User: A tyrosine lies beside a valine and an isoleucine on one helix of my target, a DNA-binding NarL/FixJ family response regulator from Streptomycetaceae, possibly just one domain of it. A 76-residue minibinder covers that patch.

Target: MHAGEAVVAPRLLTRLISTYVRTPGAARPVPVDLGGLTPREVEVWRLIATGLDNAGIARALEISLSTVKNHITCIFDKLAVRDRAQAVIAAYESGLVRAAEQP

Starting binder: SISMDDLQREFEEGFRELLEERREARRRGLDREPVYEAIREFMREYYRRVKEYKRETGEEDEDWDDDDFFDDFFFG

Folding the sequences together gives this model.
């Protein structure tokens, strides 16, 4: 176990050591989701981007309006956006909402 | 005569047009803040039309329409 002055790729060795230190005892990495959003939050975000209002989202997902509002709060926080316009922009730019747009 | 599907189609088309204007401003090195404000105003007007559509066509809107109570576009 050397400090990574390997002949070919010292940065590669350093990265491997850091991985082992961060996950000792065979703990596996958690799969990366979309910025920490849950699958339900992704569904709500997609519906925001289609232009549904909160009541429409609640009806589409068969959940309460207060649950939709809680999801929206968490979505905005996790995406680091401050309003609905930014959330929709993020959905288009991330590819969550894609349509064939090039003629 | 306009439906909710028509409103949502107008939302998608209008939003996509404004995003293209935002990209064009970026390519030209222009200030993009006016385009972002145009997007916010477009969305504000869109949700006002949705609210009015629901009021004109059904009672559900008064039981479920709380966009007036959230100010999602003004938060931040």
């Amino acid at each position: 176990m050397h400090a990574g002055e390997a002949v070919v790729a010292p940065r590669l060795l350093t990265r491997l050591i850091s991985t082992y230190v961060r996950t000792p005892g065979a703990a596996r990495p958690v799969p990366v989701d979309l910025g920490g959003l849950t699958p339900r939050e992704v569904e709500v975000w997609r519906l925001i981007a289609t232009g549904l209002d909160n009541a429409g989202i609640a009806r589409a997902l068969e959940i309460s309006l207060s649950t939709v509002k809680n999801h929206i709060t968490c979505i905005f926080d996790k995406l680091a956006v401050r309003d609905r316009a930014q959330a929709v922009i993020a959905a288009y730019e991330s590819g969550l909402v894609r349509a064939a747009e090039q003629p | 005569s306009i439906s909710m599907d028509d409103l949502q189609r107008e939302f998608e088309e209008g939003f996509r047009e404004l995003l293209e204007e935002r990209r064009e401003a970026r390519r030209r090195g222009l200030d993009r803040e006016p385009v972002y404000e145009a997007i916010r105003e477009f969305m504000r007007e869109y949700y006002r039309r949705v609210k009015e559509y629901k009021r004109e066509t059904g009672e559900e809107d008064e039981d479920w329409d709380d966009d007036d109570f959230f100010d999602d576009f003004f938060f931040g």

Expert: All structures and binding effects here are computed from modelled interfaces, not measured. Each mutant is compared with the template, the best binder so far.

User: In the binder's second helix, Y36 hydrogen-bonds to target D83 and Q86 and rests on Q86 and I89, while I39 also meets I89. What does Y36Q+I39T do to the interaction?

Expert: It is predicted to loosen it. The binder shifts, Q36 only grazes Q86, and T39 lies against target A85 and I89. Less hydrophobic cover for I89 may be the cost.

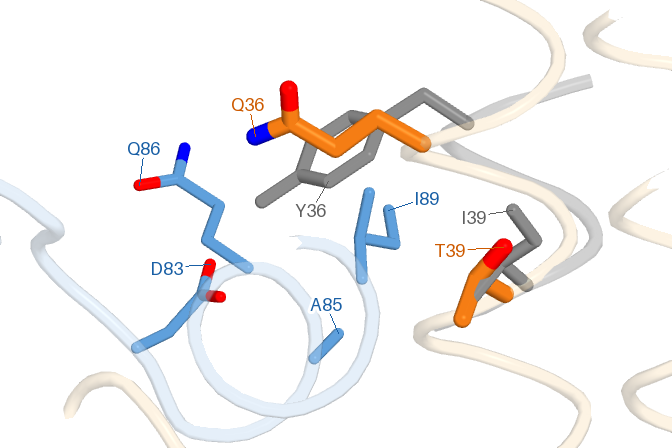
Y36Q+I39T by target D83, A85, Q86 and I89, with old side chains gray, new ones orange and target residues blue. The close-ups each come from a single predicted structure, whose polar contacts are dashed; the description keeps to bonds found in a majority of the models.

User: Binder Y46, also in helix two, lies on target G51 and hydrogen-bonds to its backbone. Is Y36E+Y46H worse at binding than the template?

Expert: No, it's predicted to be better, and becomes the template. H46 keeps both G51 contacts and binder Q8 gains one with target L52. E36 only brushes Q86, and binder R40 loses its salt bridge to D83. The contacts don't readily explain the gain, but Y36 appears dispensable.

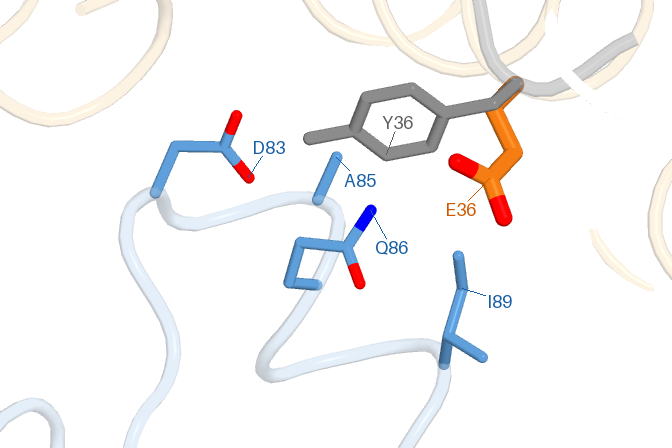
Y36E near target D83, A85, Q86 and I89.

User: F11, in the binder's first helix, covers target T50, G51 and V88, while E36 skims Q86. Is F11Y+E36D worse at binding the target?

Expert: Yes, it is modelled as worse. The binder moves, Y11 loses V88, D36 only grazes I89, and binder Q8 lets go of T50 and L52. The added hydroxyl may fit poorly, though the shorter acid could contribute.

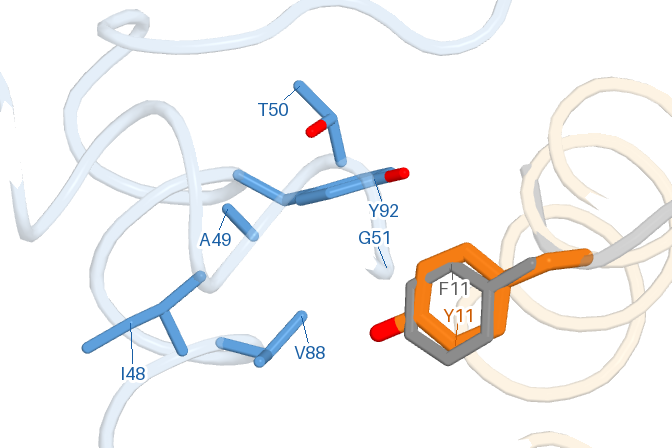
F11Y amid target I48, A49, T50, G51, V88 and Y92.

User: In the binder's loops, W64 contacts target D53, L65 and K69, and F74 contacts R84. Would you keep W64M+F74Y or drop it?

Expert: Either way; predicted binding holds, so the template stays. M64 finds no lasting partner and Y74 lies on target T73. The original loop contacts probably add little.

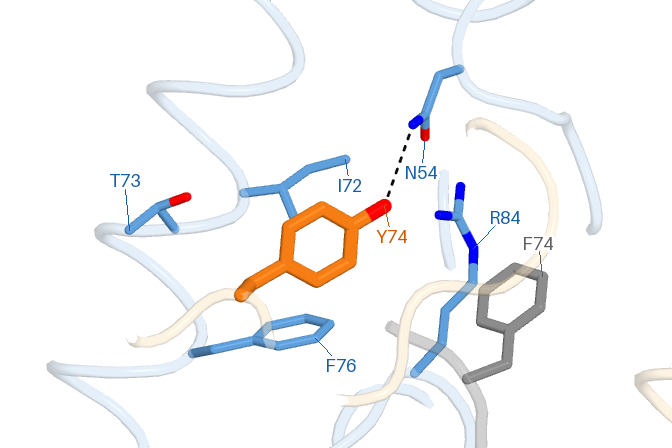
F74Y with target N54, I72, T73, F76 and R84, the old binder overlaid on the new pose.

User: Binder R16, in helix one, grazes target A99, F74 meets R84, and terminal G76 has no steady partner. What does R16E+F74M+G76Q do?

Expert: Nothing notable is predicted. E16 settles against target Y92 and A100, while M74 and Q76 stay free. Tolerating a charge reversal suggests that position 16 is peripheral.

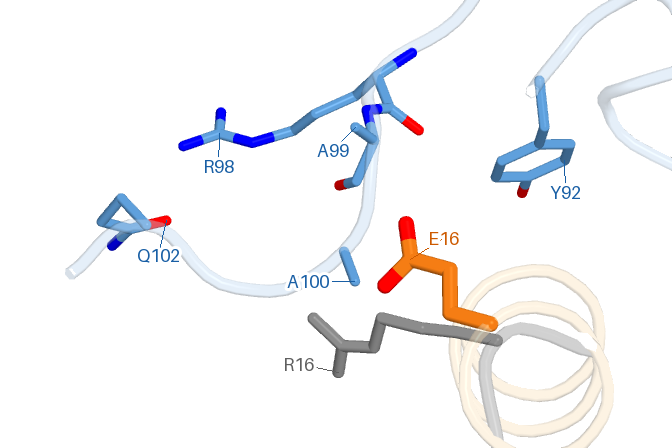
R16E near target Y92, R98, A99, A100 and Q102.

User: Take F11, on target T50, G51 and V88, together with R16 by A99. Is F11Q+R16Y worse at binding?

Expert: Yes, far worse in the prediction. The binder repositions, Q11 only skims target A49, T50 and G51, and binder Q8 loses T50 and L52. Y16 rests on A99. Since position 16 tolerated glutamate, losing the F11 ring is the likelier cause.

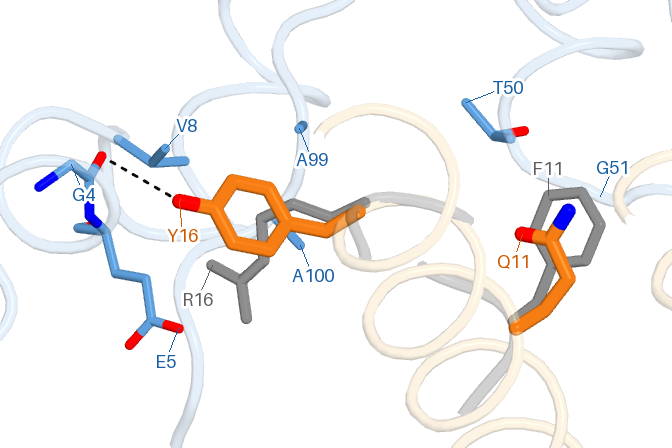
F11Q+R16Y with target G4, E5, V8, T50, G51, A99 and A100, the old binder overlaid on the new pose.

User: Binder F15, in helix one, sits on target V88, I89 and Y92. E36 brushes Q86, and F70 in helix three brushes R84. Is F15Y+E36L+F70H worse at binding the target?

Expert: Yes, it is predicted to be much worse, with no reliable placement from which to read contacts. Burying a hydroxyl in that hydrophobic patch could be costly, but the three edits can't be separated.

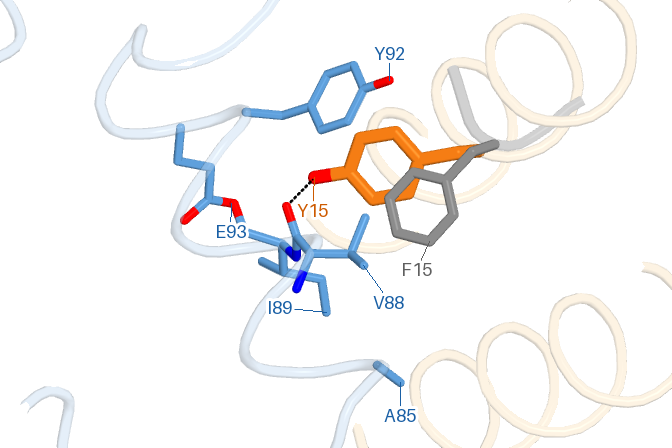
F15Y beside target A85, V88, I89, Y92 and E93.

User: Binder loop residue E59 grazes target R59, and W64 lies on D53, L65 and K69. Keep or drop E59Q+W64I?

Expert: Either; computed binding stays level, although the pose moves. Q59 has no steady partner and I64 meets target A55 and L65. Again the tryptophan seems optional.

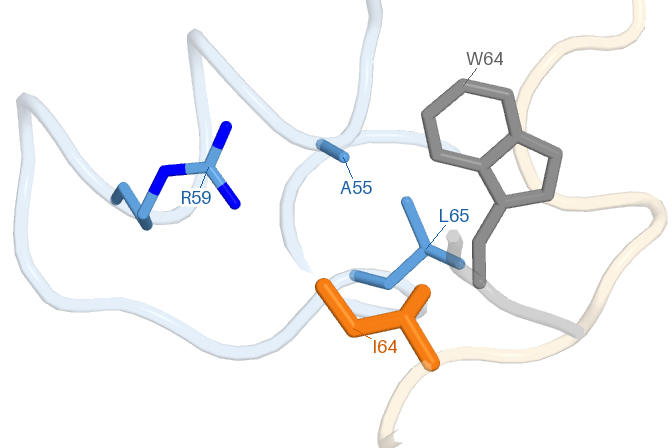
W64I by target A55, R59 and L65, the old binder overlaid on the new pose.

User: Binder K54 in helix two pairs with target D53, loop residue D61 pairs with target R59, and R16 skims A99. What does R16N+K54Y+D61L do?

Expert: The interaction is expected to hold. The binder shifts and both salt bridges give way to glancing contacts, Y54 with target D53, G56 and R59, and L61 with A55 and R59. N16 brushes Y92, A99 and A100. Water may compete for those charges, making the bridges cheap to lose.

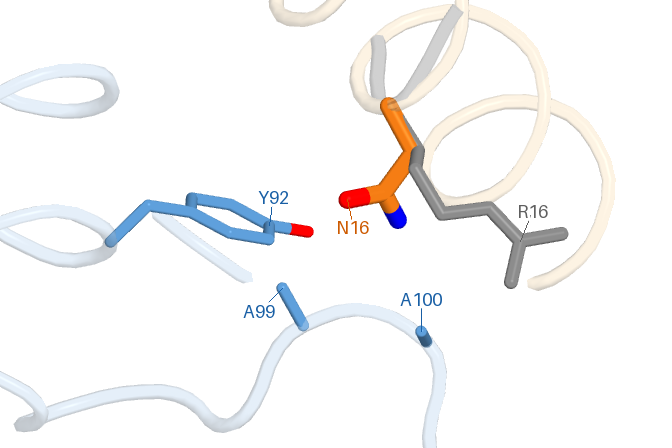
R16N near target Y92, A99 and A100, the old binder overlaid on the new pose.

User: M43, in the binder's second helix, covers target R84, A85 and V88. D61 pairs with R59 and F70 grazes R84. Is M43E+D61W+F70H worse than the template?

Expert: Yes, far worse by prediction. E43 stays on R84 and A85 and hydrogen-bonds to the A85 backbone, but loses V88. W61 meets target A55, and H70 has no steady partner. Burying a charge is a plausible penalty, although F70H has now appeared in two large losses.

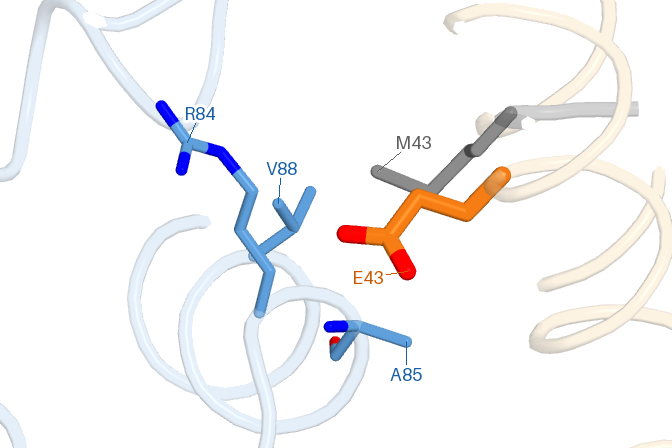
M43E against target R84, A85 and V88.

User: In binder helix one, Q8 hydrogen-bonds to target T50 and touches L52, while R22 lies on I89 and pairs with E93. G76 is free. Is Q8L+R22Y+G76Q worse at binding the target?

Expert: No, it is predicted to be better, and is the new template. L8 rests on target G51 and L52, and Y22 on I89. Binder R40 regains its bridge to D83, as in several earlier mutants, while F11 loses V88. Nonpolar packing may outweigh the lost polar bonds. G76Q was in a neutral mutant, so the helix edits are the likelier source.

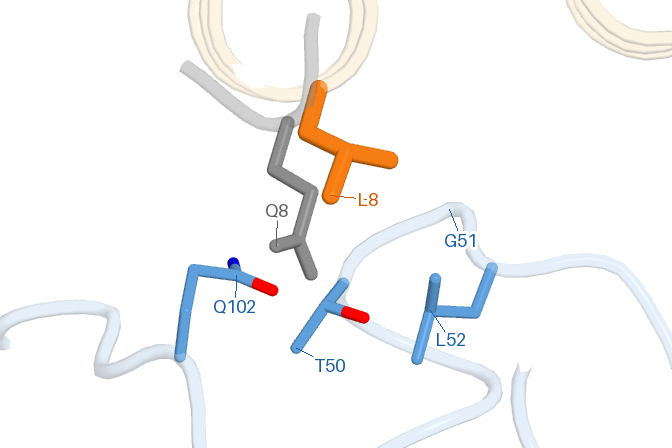
Q8L near target T50, G51, L52 and Q102.

User: Neither binder E17, in helix one, nor F74 steadily touches the target now. Keep or drop E17A+F74M?

Expert: Either way; predicted binding doesn't shift. Neither replacement finds a partner, which fits positions outside the interface.

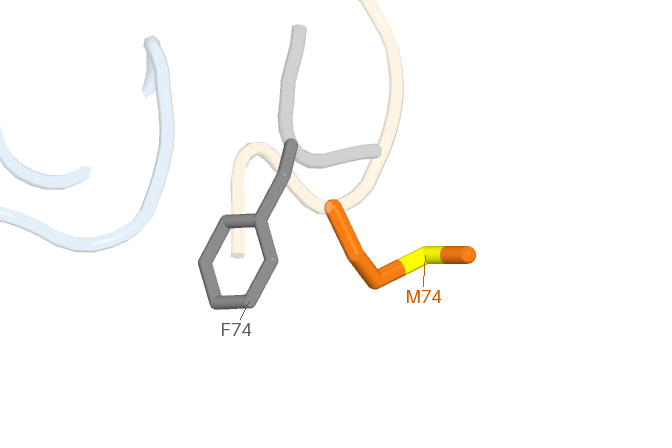
F74M, the old binder overlaid on the new pose, with no target residue near enough to draw.

User: Along binder helix one, E12 skims target Y92 and A100, F15 covers V88, I89 and Y92, and L19 meets Y92. What does E12H+F15M+L19M do?

Expert: Little changes in predicted binding, though the pose shifts. H12 hydrogen-bonds to Y92, M15 covers V88 and Y92, and M19 reaches I89, Y92 and E93. The flexible methionines seem to share the patch, so a ring at 15 may be unnecessary.

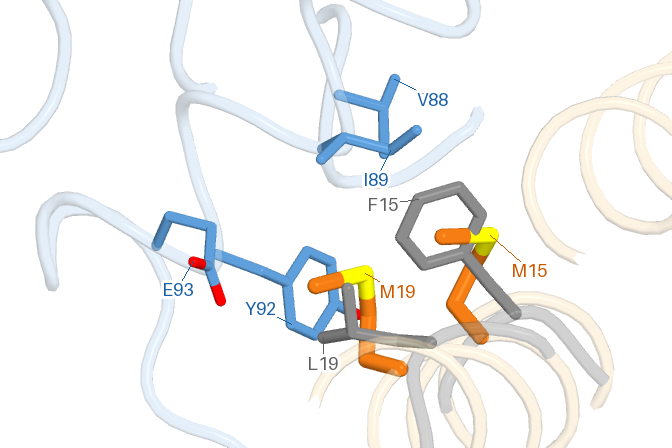
F15M+L19M over target V88, I89, Y92 and E93.

User: Binder R40, in helix two, pairs with target D83 but sits near the like charge of R82. H46 holds G51, and E12 brushes Y92 and A100. Is E12P+R40E+H46F worse at binding?

Expert: Yes, it's predicted to be far worse, and no dependable pose emerges. Proline could disrupt helix one, E40 could repel D83, and phenylalanine cannot make the side-chain hydrogen bond to G51.

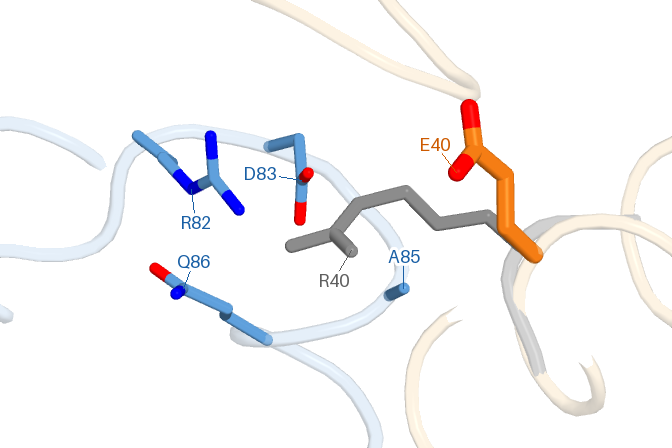
R40E by target R82, D83, A85 and Q86, the mutant overlaid on the template's pose.

User: Binder Y22 rests on target I89, while in helix two R32 grazes V7 and E33 grazes R82. Is Y22S+R32L+E33P worse at binding the target?

Expert: Yes, it is modelled as worse. The binder shifts, none of the new residues holds a contact, and binder R26 loses its salt bridge to target E93. Uncovering I89 or putting proline in a helix could be responsible.

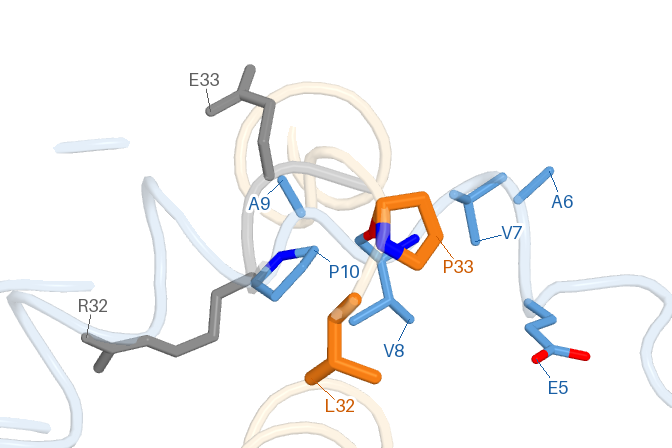
R32L+E33P near target E5, A6, V7, V8, A9 and P10, the old binder overlaid on the new pose.

User: Binder F15 covers target V88, I89 and Y92, Y22 meets I89, and loop residue D65 has no steady partner. Keep or drop F15K+Y22A+D65E?

Expert: Drop it; predicted binding suffers greatly. In a shifted pose, K15 hydrogen-bonds to target Y92 and the A49 backbone and still lies on Y92, but leaves V88 and I89. A22 and E65 make no lasting contact. The new bonds apparently can't replace hydrophobic cover.

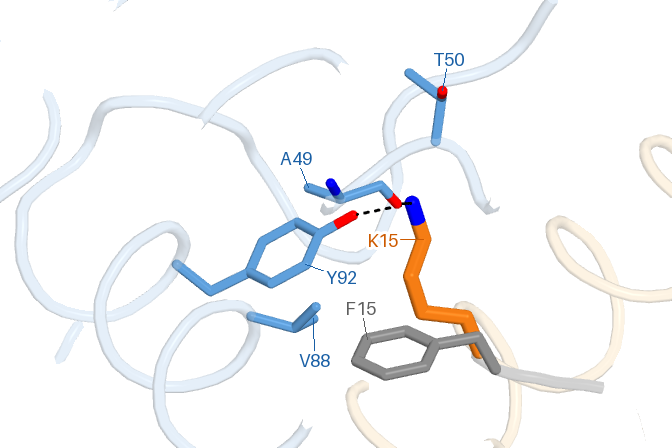
F15K among target A49, T50, V88 and Y92, the old binder overlaid on the new pose.

User: Back to binder E12 by target Y92 and A100, R40 on D83, and H46 on G51. What does E12A+R40E+H46Q do?

Expert: It is predicted to loosen the interaction sharply, leaving no trustworthy pose. Alanine suits helices, so this loss needs no proline. Suspicion falls on an acid facing D83 or on losing H46, though position 12 also changed both times.

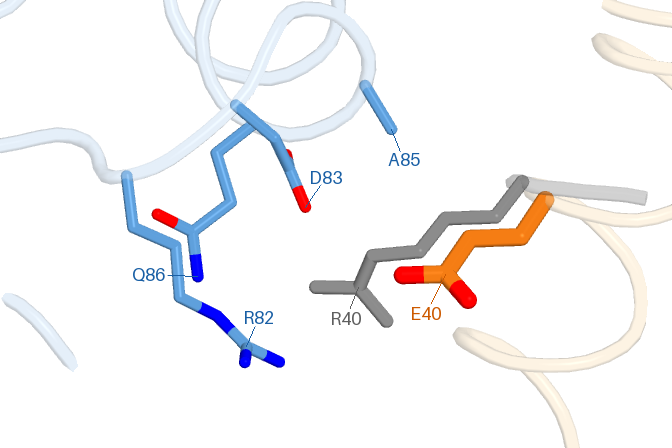
R40E beside target R82, D83, A85 and Q86, the mutant overlaid on the template's pose.

User: Binder tail residues F73 and F74 have no steady target contacts. Is F73D+F74M worse than the template?

Expert: No, they're predicted to be comparable. D73 stays free, M74 brushes target D83 and R84, and binder Y47 loses its hydrogen bond to the L52 backbone. The tail seems to contribute little.

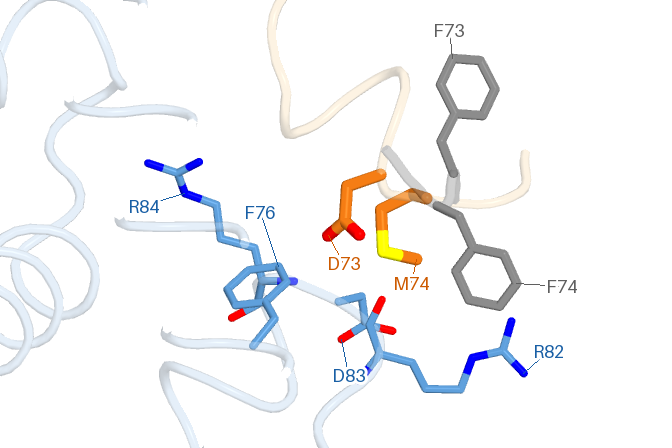
F73D+F74M near target F76, R82, D83 and R84.

User: Which design comes out best, and what does this target want?

Expert: The best carries Q8L+R22Y+Y36E+Y46H+G76Q. It is predicted to bind better than the start, with a confidently modelled interface.

Final binder: SISMDDLLREFEEGFRELLEEYREARRRGLDREPVEEAIREFMREHYRRVKEYKRETGEEDEDWDDDDFFDDFFFQ

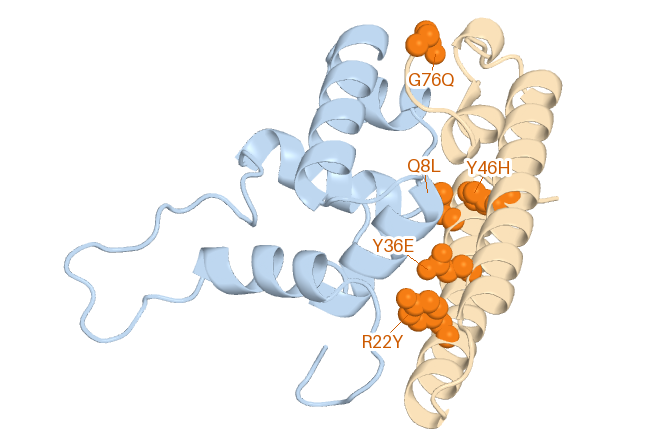
The final complex, with the target pale blue, the binder pale orange and side chains differing from the start as orange spheres.

The predictions favor hydrophobic cover of target V88, I89 and Y92, using phenylalanine or methionine at binder 15, leucine or methionine at 19, tyrosine at 22 and isoleucine at 39. Binder M43 covers neighboring R84 and A85. Around target T50, G51 and L52, they favor binder L8 and F11, with a ring at 46 that can hydrogen-bond to the G51 backbone. Binder Y47, never edited, spans target G51 to D53 and R84.

On the polar side, the best model pairs binder R40 with target D83, E36 with Q86, and R23 and R26 with E93. Binder positions 16, 54, 64, 73 and 74 look permissive.

The predictions argue against polar or charged replacements at binder 11, 15 and 43, an acid at 40, small residues at 22, histidine at 70 and prolines within helices. Because edits always came in groups, each of these preferences remains an inference.